Designing a minibinder for a molluscan FHA domain-containing protein

The target is an FHA domain-containing protein from Mollusca.

Target sequence: MLFMGREECDIVVKSQTVDKRHAVITFDHYLDKFKIKDLSTVNGTYVNDARIHDQEYVALDHMDSLRLGYDILFEIIHTIQEWMS

Starting binder sequence: QERERERRKTVVEVKIVREQVGGEIIVTYLVFLESPSGSLSLMIFRFKFKPKSPEEAEEQEAEAAEIAAKLIALVVEQ

Folding the sequences together gives this model.
């Protein structure tokens, strides 16, 4: 798992709207999905522009966008399309 | 009983597509993965920026590259 935040994190987001320790992102190998957890932040963590509840993991689905505070970080497009085996 | 499987994937190829639409820059990382069983899959990250200068654009694109690398590391064995 990776910590995301303004400073001293695995993923550093230099924004004053982002807490020092803002969120945790991990990958669930059984579901093949990223999961994000907000660390009870002031400005929140947003999946598809909806604020997620703190301290619980939310799975990121295909075409989901992720935002910390007021900055848009990125859209995660996770697709499992096996065209060769 | 099936043995517990490592579900770690390996990176086969990463393609980066950069687009600029008006003042917005969109950088797409297409990550081609192979499972231990040989199955192929595609994982995509998209970053969107509205830089106010060429210097800000360069910084935002470098940040995106670092984020993408760390997310890929979560998916693969290393």

All structures and binding effects described here are computed, not measured.

The first mutant is K70E+L74V, both in the binder's helix. K70 hydrogen-bonds to the backbone of target D10 and rests against target D10 and I11, while L74 lies among target M1, L2, I25, T26 and F34. Predicted binding is much weaker, so the starting design remains the parent sequence. The binder adopts a different pose, with neither new residue in steady contact. Glutamate may be repelled by target D10, and valine may be too short for leucine's site.

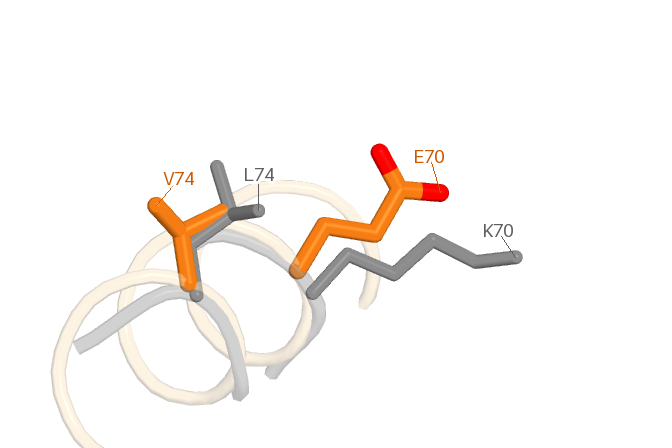
K70E+L74V with the old binder laid onto the new pose and no target residue near enough to draw; close-ups show old side chains gray, new ones orange and target residues blue. Here and below, any dashes link polar atoms that lie close in one sampled model; a bond that most other predictions lack is treated as absent in the text.

K48N+L74N replaces the same leucine along with K48, which forms a salt bridge from the binder's third strand to target E75. The pair is predicted to destabilize the complex. N48 only grazes the target, and N74 contacts target L2 and hydrogen-bonds to the backbone of target F27. That bond probably cannot repay the lost hydrophobic burial, although the substitution at 48 may also contribute.

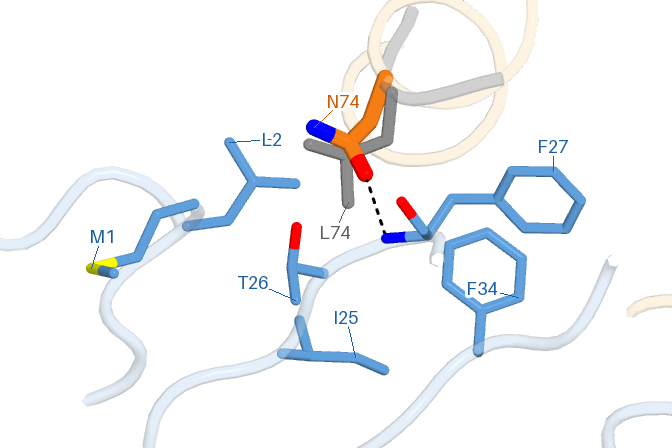
L74N with target M1, L2, I25, T26, F27 and F34.

In R8Q+L40K, loop residue R8 has no steady target contact, and third-strand L40 only brushes target Q81, E82 and W83. Predicted binding is essentially unchanged, and the parent sequence stays. K40 makes a backbone hydrogen bond with target E82 and touches target M84, but binder S39 loses its contact with target E82. These peripheral exchanges seem to matter little.

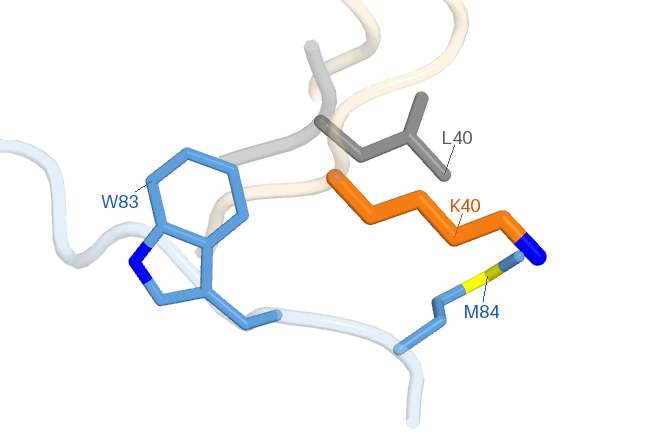
L40K with target W83 and M84.

K9R+K48P alters two salt-bridging lysines: K9, in a loop, pairs with target D32, and K48 with target E75. Predicted binding is stronger, and this mutant becomes the parent sequence. R9 keeps the bridge and also lies against target I80, as binder L33 and M43 now do. P48 only skims target I72 and E75. Closer packing around target I80 may help, as may proline's restraint of the backbone, but neither substitution can be credited alone.

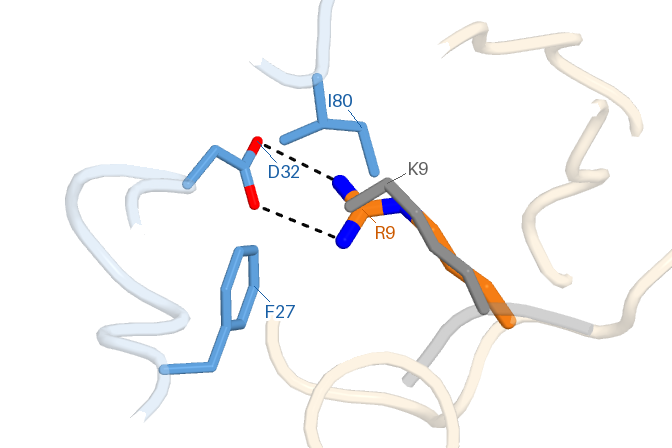
K9R with target F27, D32 and I80.

Next is E6K+K70R. Loop residue E6 scarcely reaches target H29, while K70 touches target D10 and bonds to its backbone. The predicted stability of the complex is about the same. K6 makes no steady contact, and R70 keeps the hydrogen bond while lying against target L2 and I11. Either long, positive side chain appears to serve here.

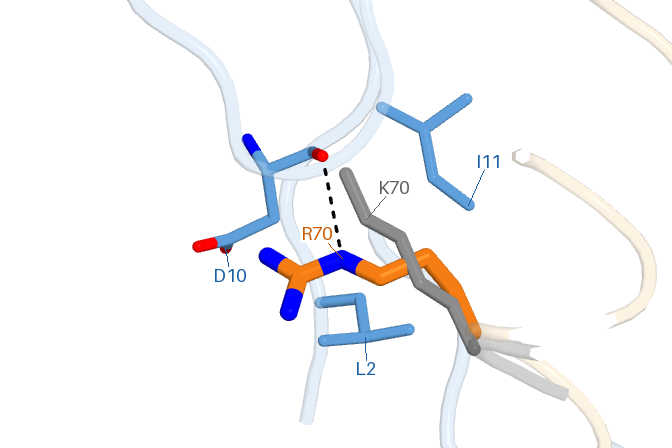
K70R with target L2, D10 and I11.

E24K+Y29V changes two second-strand residues, neither in steady contact with the target. The pair is predicted to stabilize the complex and joins K9R+K48P in the parent sequence. The new residues do not engage the target either, although binder L74 gains a backbone hydrogen bond to target H29 and binder K70 loses its packing against target D10. The contacts offer no clear explanation; an effect on the binder's own fold is possible, since valine favors strands.

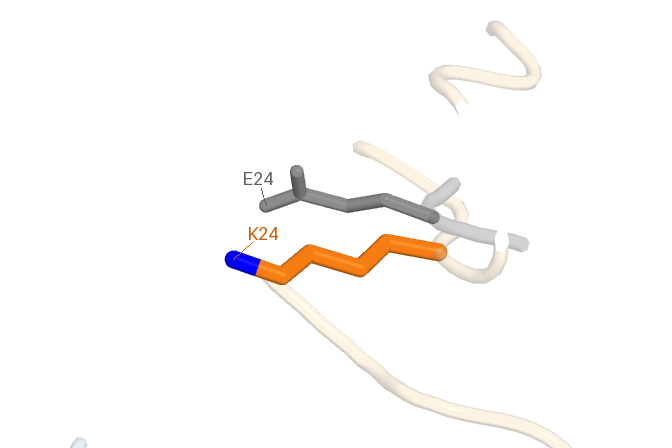
E24K, with no target residue near enough to draw.

In L33Y+I44V, second-strand L33 rests on target I80, while third-strand I44 lies against target I77 and H78 and pairs with both through backbone hydrogen bonds. Predicted binding is far weaker. Y33 merely grazes target Q81, and V44 keeps only the backbone link to target H78. Tyrosine may be too bulky and valine too small to preserve the fit where the strands meet.

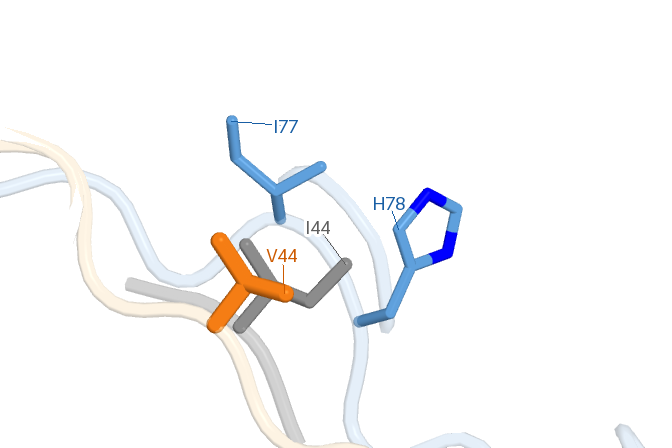
I44V with target I77 and H78.

F45W+F47L changes two aromatic residues of the third strand. F45 nestles among target F34, F74 and I76, and F47 leans on target F74. The substitutions are predicted to destabilize the complex greatly. W45 retains target F34 and I76, but neither new residue holds target F74, and binder R46 slips off target I77. Hydrophobicity alone seems insufficient; this patch probably requires a particular shape.

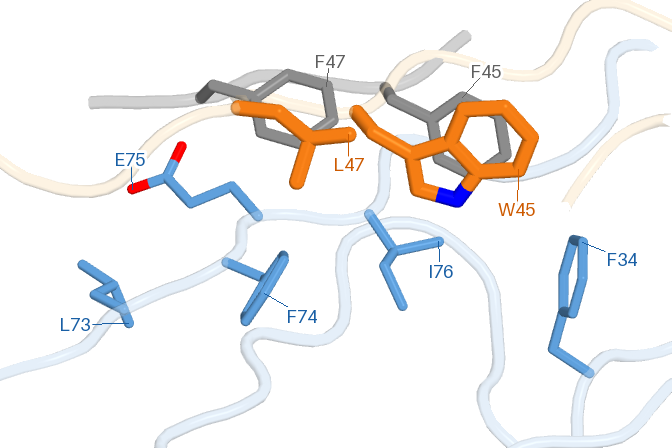
F45W+F47L with target F34, L73, F74, E75 and I76.

R9P+E63V removes the arginine that bridges to target D32 and touches target I80, along with a helix glutamate that hardly reaches target V12. Predicted binding holds about level. Neither new residue makes steady contact, which suggests that the salt bridge is dispensable and cautions against crediting R9 for the earlier gain.

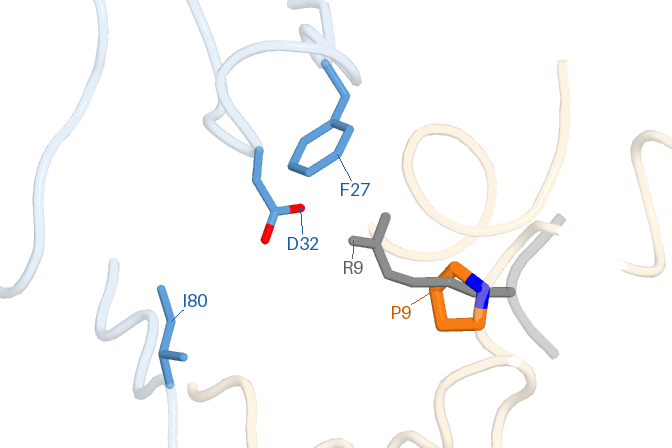
R9P with target F27, D32 and I80.

L40K+E58A revisits L40, which brushes target Q81 and E82, and changes helix residue E58, which has no steady contact. No real change in binding is predicted. K40 again forms a backbone hydrogen bond with target E82, and A58 stays clear of the target. With two partner substitutions, then, this added bond brings no evident benefit.

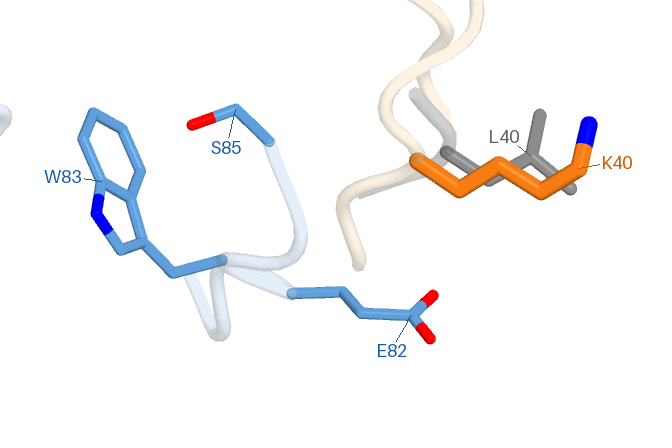
L40K with target E82, W83 and S85.

In V29F+P48K, V29 has no steady target contact, while P48 sits against target I72 in the current parent sequence. Predicted binding is weaker. K48 restores the salt bridge to target E75, and F29 stays off the interface. Both substitutions move back toward the starting design, so valine at 29, proline at 48 or both may underlie the earlier gains.

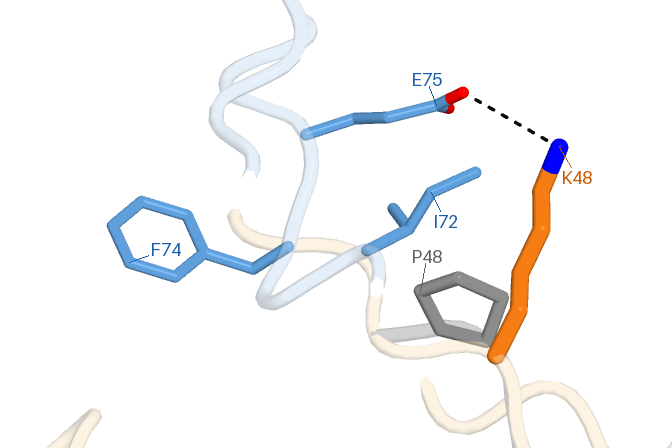
P48K with target I72, F74 and E75.

S35H+L71W pairs a second-strand serine that barely meets target E82 with a helix leucine seated among target I25, F34 and F74. This mutant is predicted to destabilize the complex. H35 makes no steady contact, whereas W71 reaches target L2, M4, I25, F34, L60, L66 and I76 but loses target F74. Broader contact need not mean better fit, and the large ring may crowd the site.

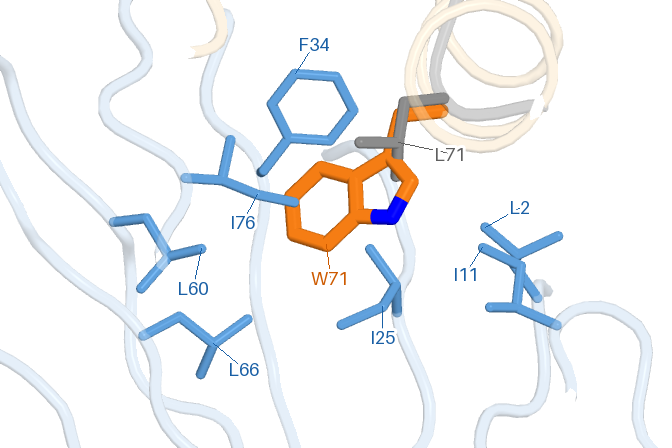
L71W with target L2, I11, I25, F34, L60, L66 and I76.

E6R+E77A changes two loop residues: E6, now without steady contact, and E77, whose backbone hydrogen-bonds to target H29. Predicted binding stays much the same. R6 remains free and A77 keeps the bond, as expected for an interaction that does not use the binder's side chain.

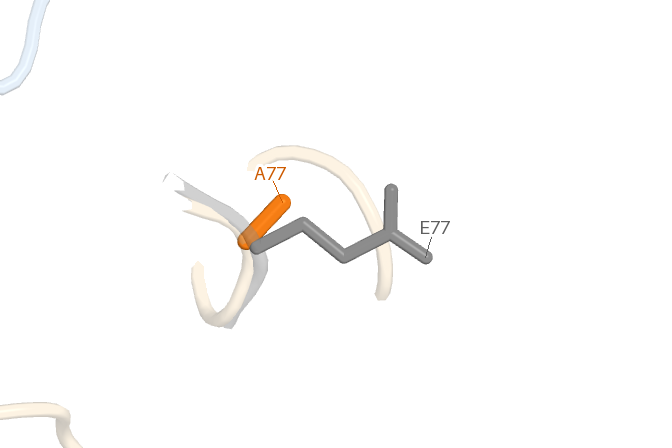
E77A, with no target residue near enough to draw.

In F32L+L71V, second-strand F32 has no steady target contact, and L71 occupies its site among target I25, F34 and F74. Here predicted binding is weaker. L32 stays off the target, and V71 retains only target F34. Valine probably underfills the site and suits a helix less well, though an effect of F32L on the fold cannot be excluded.

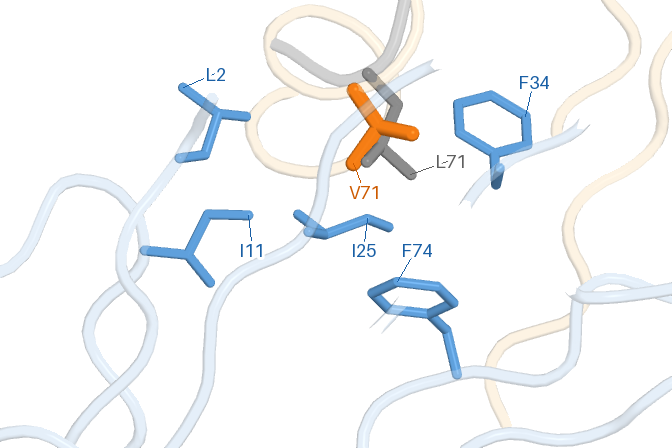
L71V with target L2, I11, I25, F34 and F74.

F45D+V75L replaces the phenylalanine held by target F34, F74 and I76, and a helix valine touching target F27 and F34. A large destabilization of the complex is predicted. L75 keeps valine's partners, but D45 lies near the like charge of target E75. The pose shifts, and the backbone bonds from binder I44 to target I77 and binder R46 to target E75 disappear. Putting a charge in place of the hydrophobic anchor is the likelier cause.

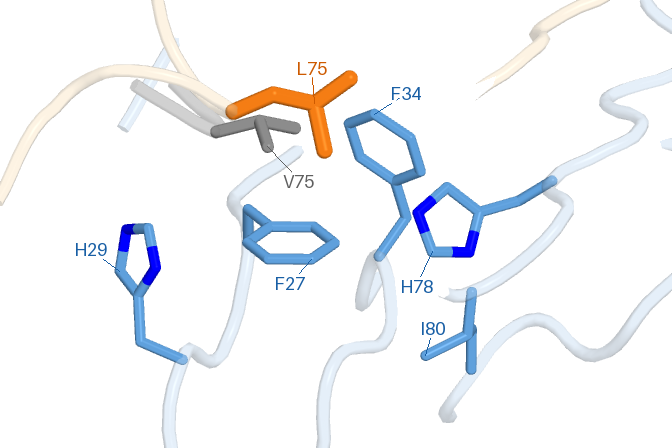
V75L with target F27, H29, F34, H78 and I80.

In L40I+I44Q, L40 just skims target Q81 and E82, while I44 packs and pairs with target I77 and H78. Predicted binding is weaker than for the parent sequence. I40 has no steady contact, and Q44 keeps target I77 but loses target H78. As with valine, only part of the pairing survives, suggesting that isoleucine's size and branching help seat the strand.

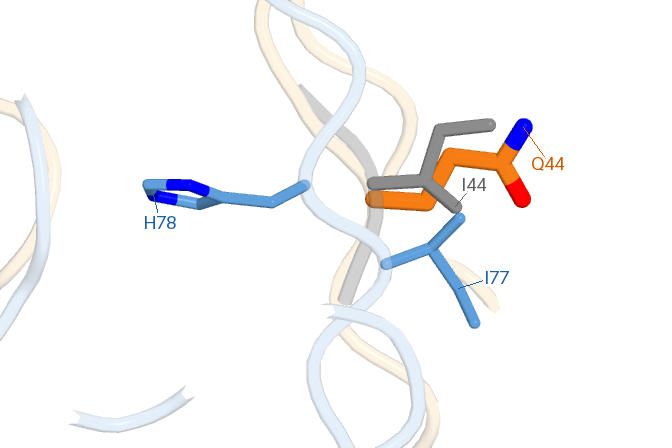
I44Q with target I77 and H78.

L71F+Q78N changes the leucine among target I25, F34 and F74, plus the binder's terminal glutamine, which has no steady contact. It is predicted to destabilize the complex severely. N78 barely reaches target H29. Like tryptophan, F71 loses target F74 while spreading further, here to target L2, I11 and I76. A rigid ring probably fits less well than leucine, though the contacts do not explain the size of the loss.

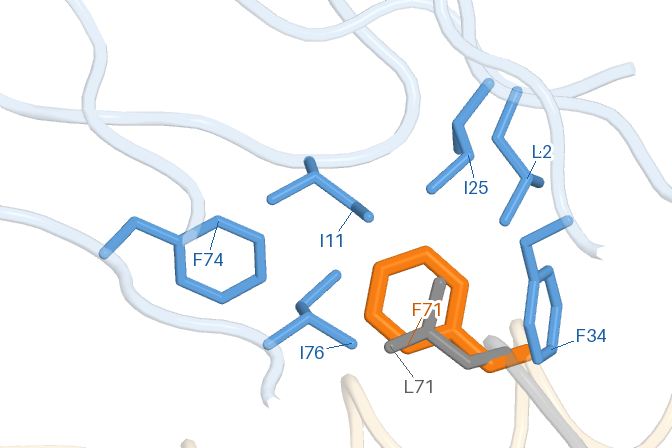
L71F with target L2, I11, I25, F34, F74 and I76.

F45I+L71E alters two residues that share target F34 and F74, with F45 also touching target I76 and L71 target I25. Predicted binding is much weaker. The binder takes a different pose, where both new residues only graze target T79 and Q81. Burying glutamate would be costly, and isoleucine lacks phenylalanine's broad face, so either could dislodge it.

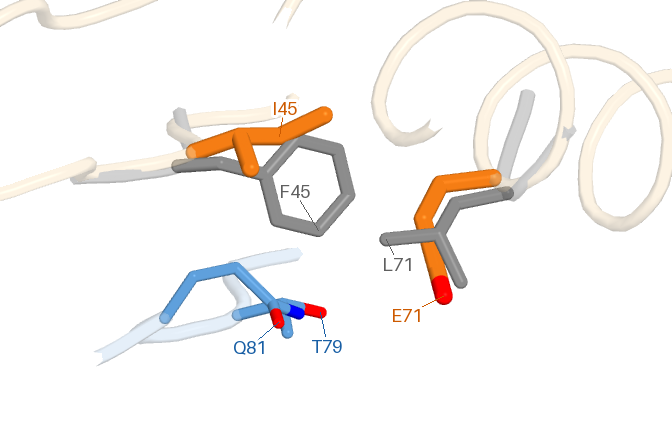
F45I+L71E with target T79 and Q81, the old binder laid onto the new pose.

In L33A+R46N, L33 rests on target I80. Third-strand R46 forms both a backbone bond and a salt bridge with target E75 and lies against target I77. The pair is predicted to destabilize the complex markedly. A33 loses contact, N46 keeps only the backbone bond, and binder R9 loses its bridge to target D32. Both shorter side chains give up packing, so backbone pairing alone seems insufficient.

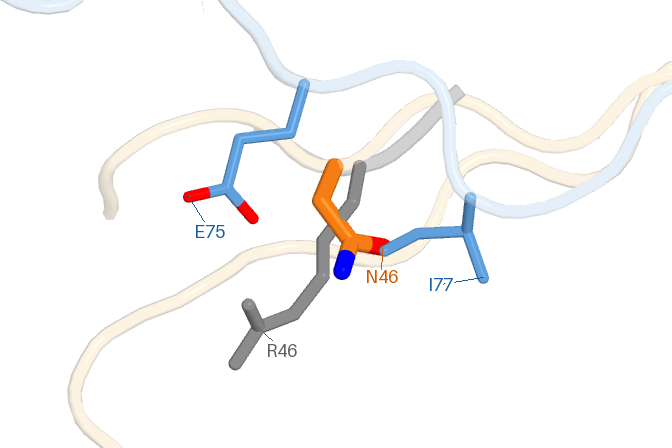
R46N with target E75 and I77.

The best design overall carries K9R+E24K+Y29V+K48P. Its predicted binding is stronger than that of the starting design, and its interface is modelled with confidence.

Final binder sequence: QERERERRRTVVEVKIVREQVGGKIIVTVLVFLESPSGSLSLMIFRFPFKPKSPEEAEEQEAEAAEIAAKLIALVVEQ

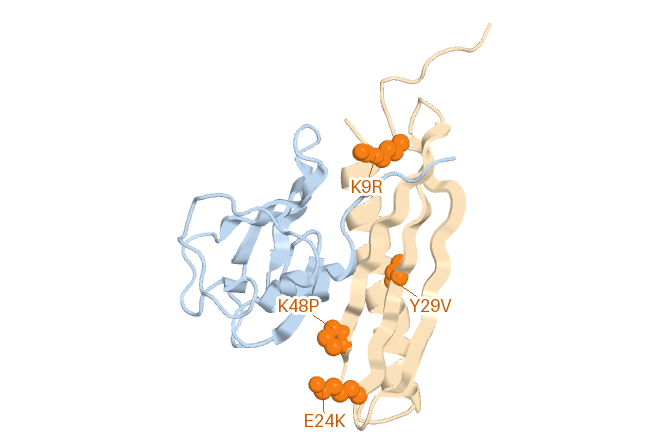
The final complex, with the target pale blue, the binder pale orange and side chains that differ from the start as orange spheres.

The predictions favor a binder that pairs a strand with target E75, I77 and H78 and covers the neighboring hydrophobic surface. On that strand, they favor isoleucine at 44, phenylalanines at 45 and 47, and arginine at 46 facing target E75. The helix does best with leucine at 71 against target I25, F34 and F74, leucine at 74 near target L2 and I25, and lysine or arginine at 70 beside target D10. Leucine at 33 covers target I80, and valine at 29 and proline at 48 are worth keeping. Because substitutions come in pairs, these individual preferences are inferences.

Binder positions 6, 9, 40 and 77 appear tolerant, and extra peripheral bonds offer little predicted benefit. The changes to avoid are acidic residues at binder positions 45, 70 and 71, aromatic rings at 71, and shorter or polar replacements for the hydrophobic anchors.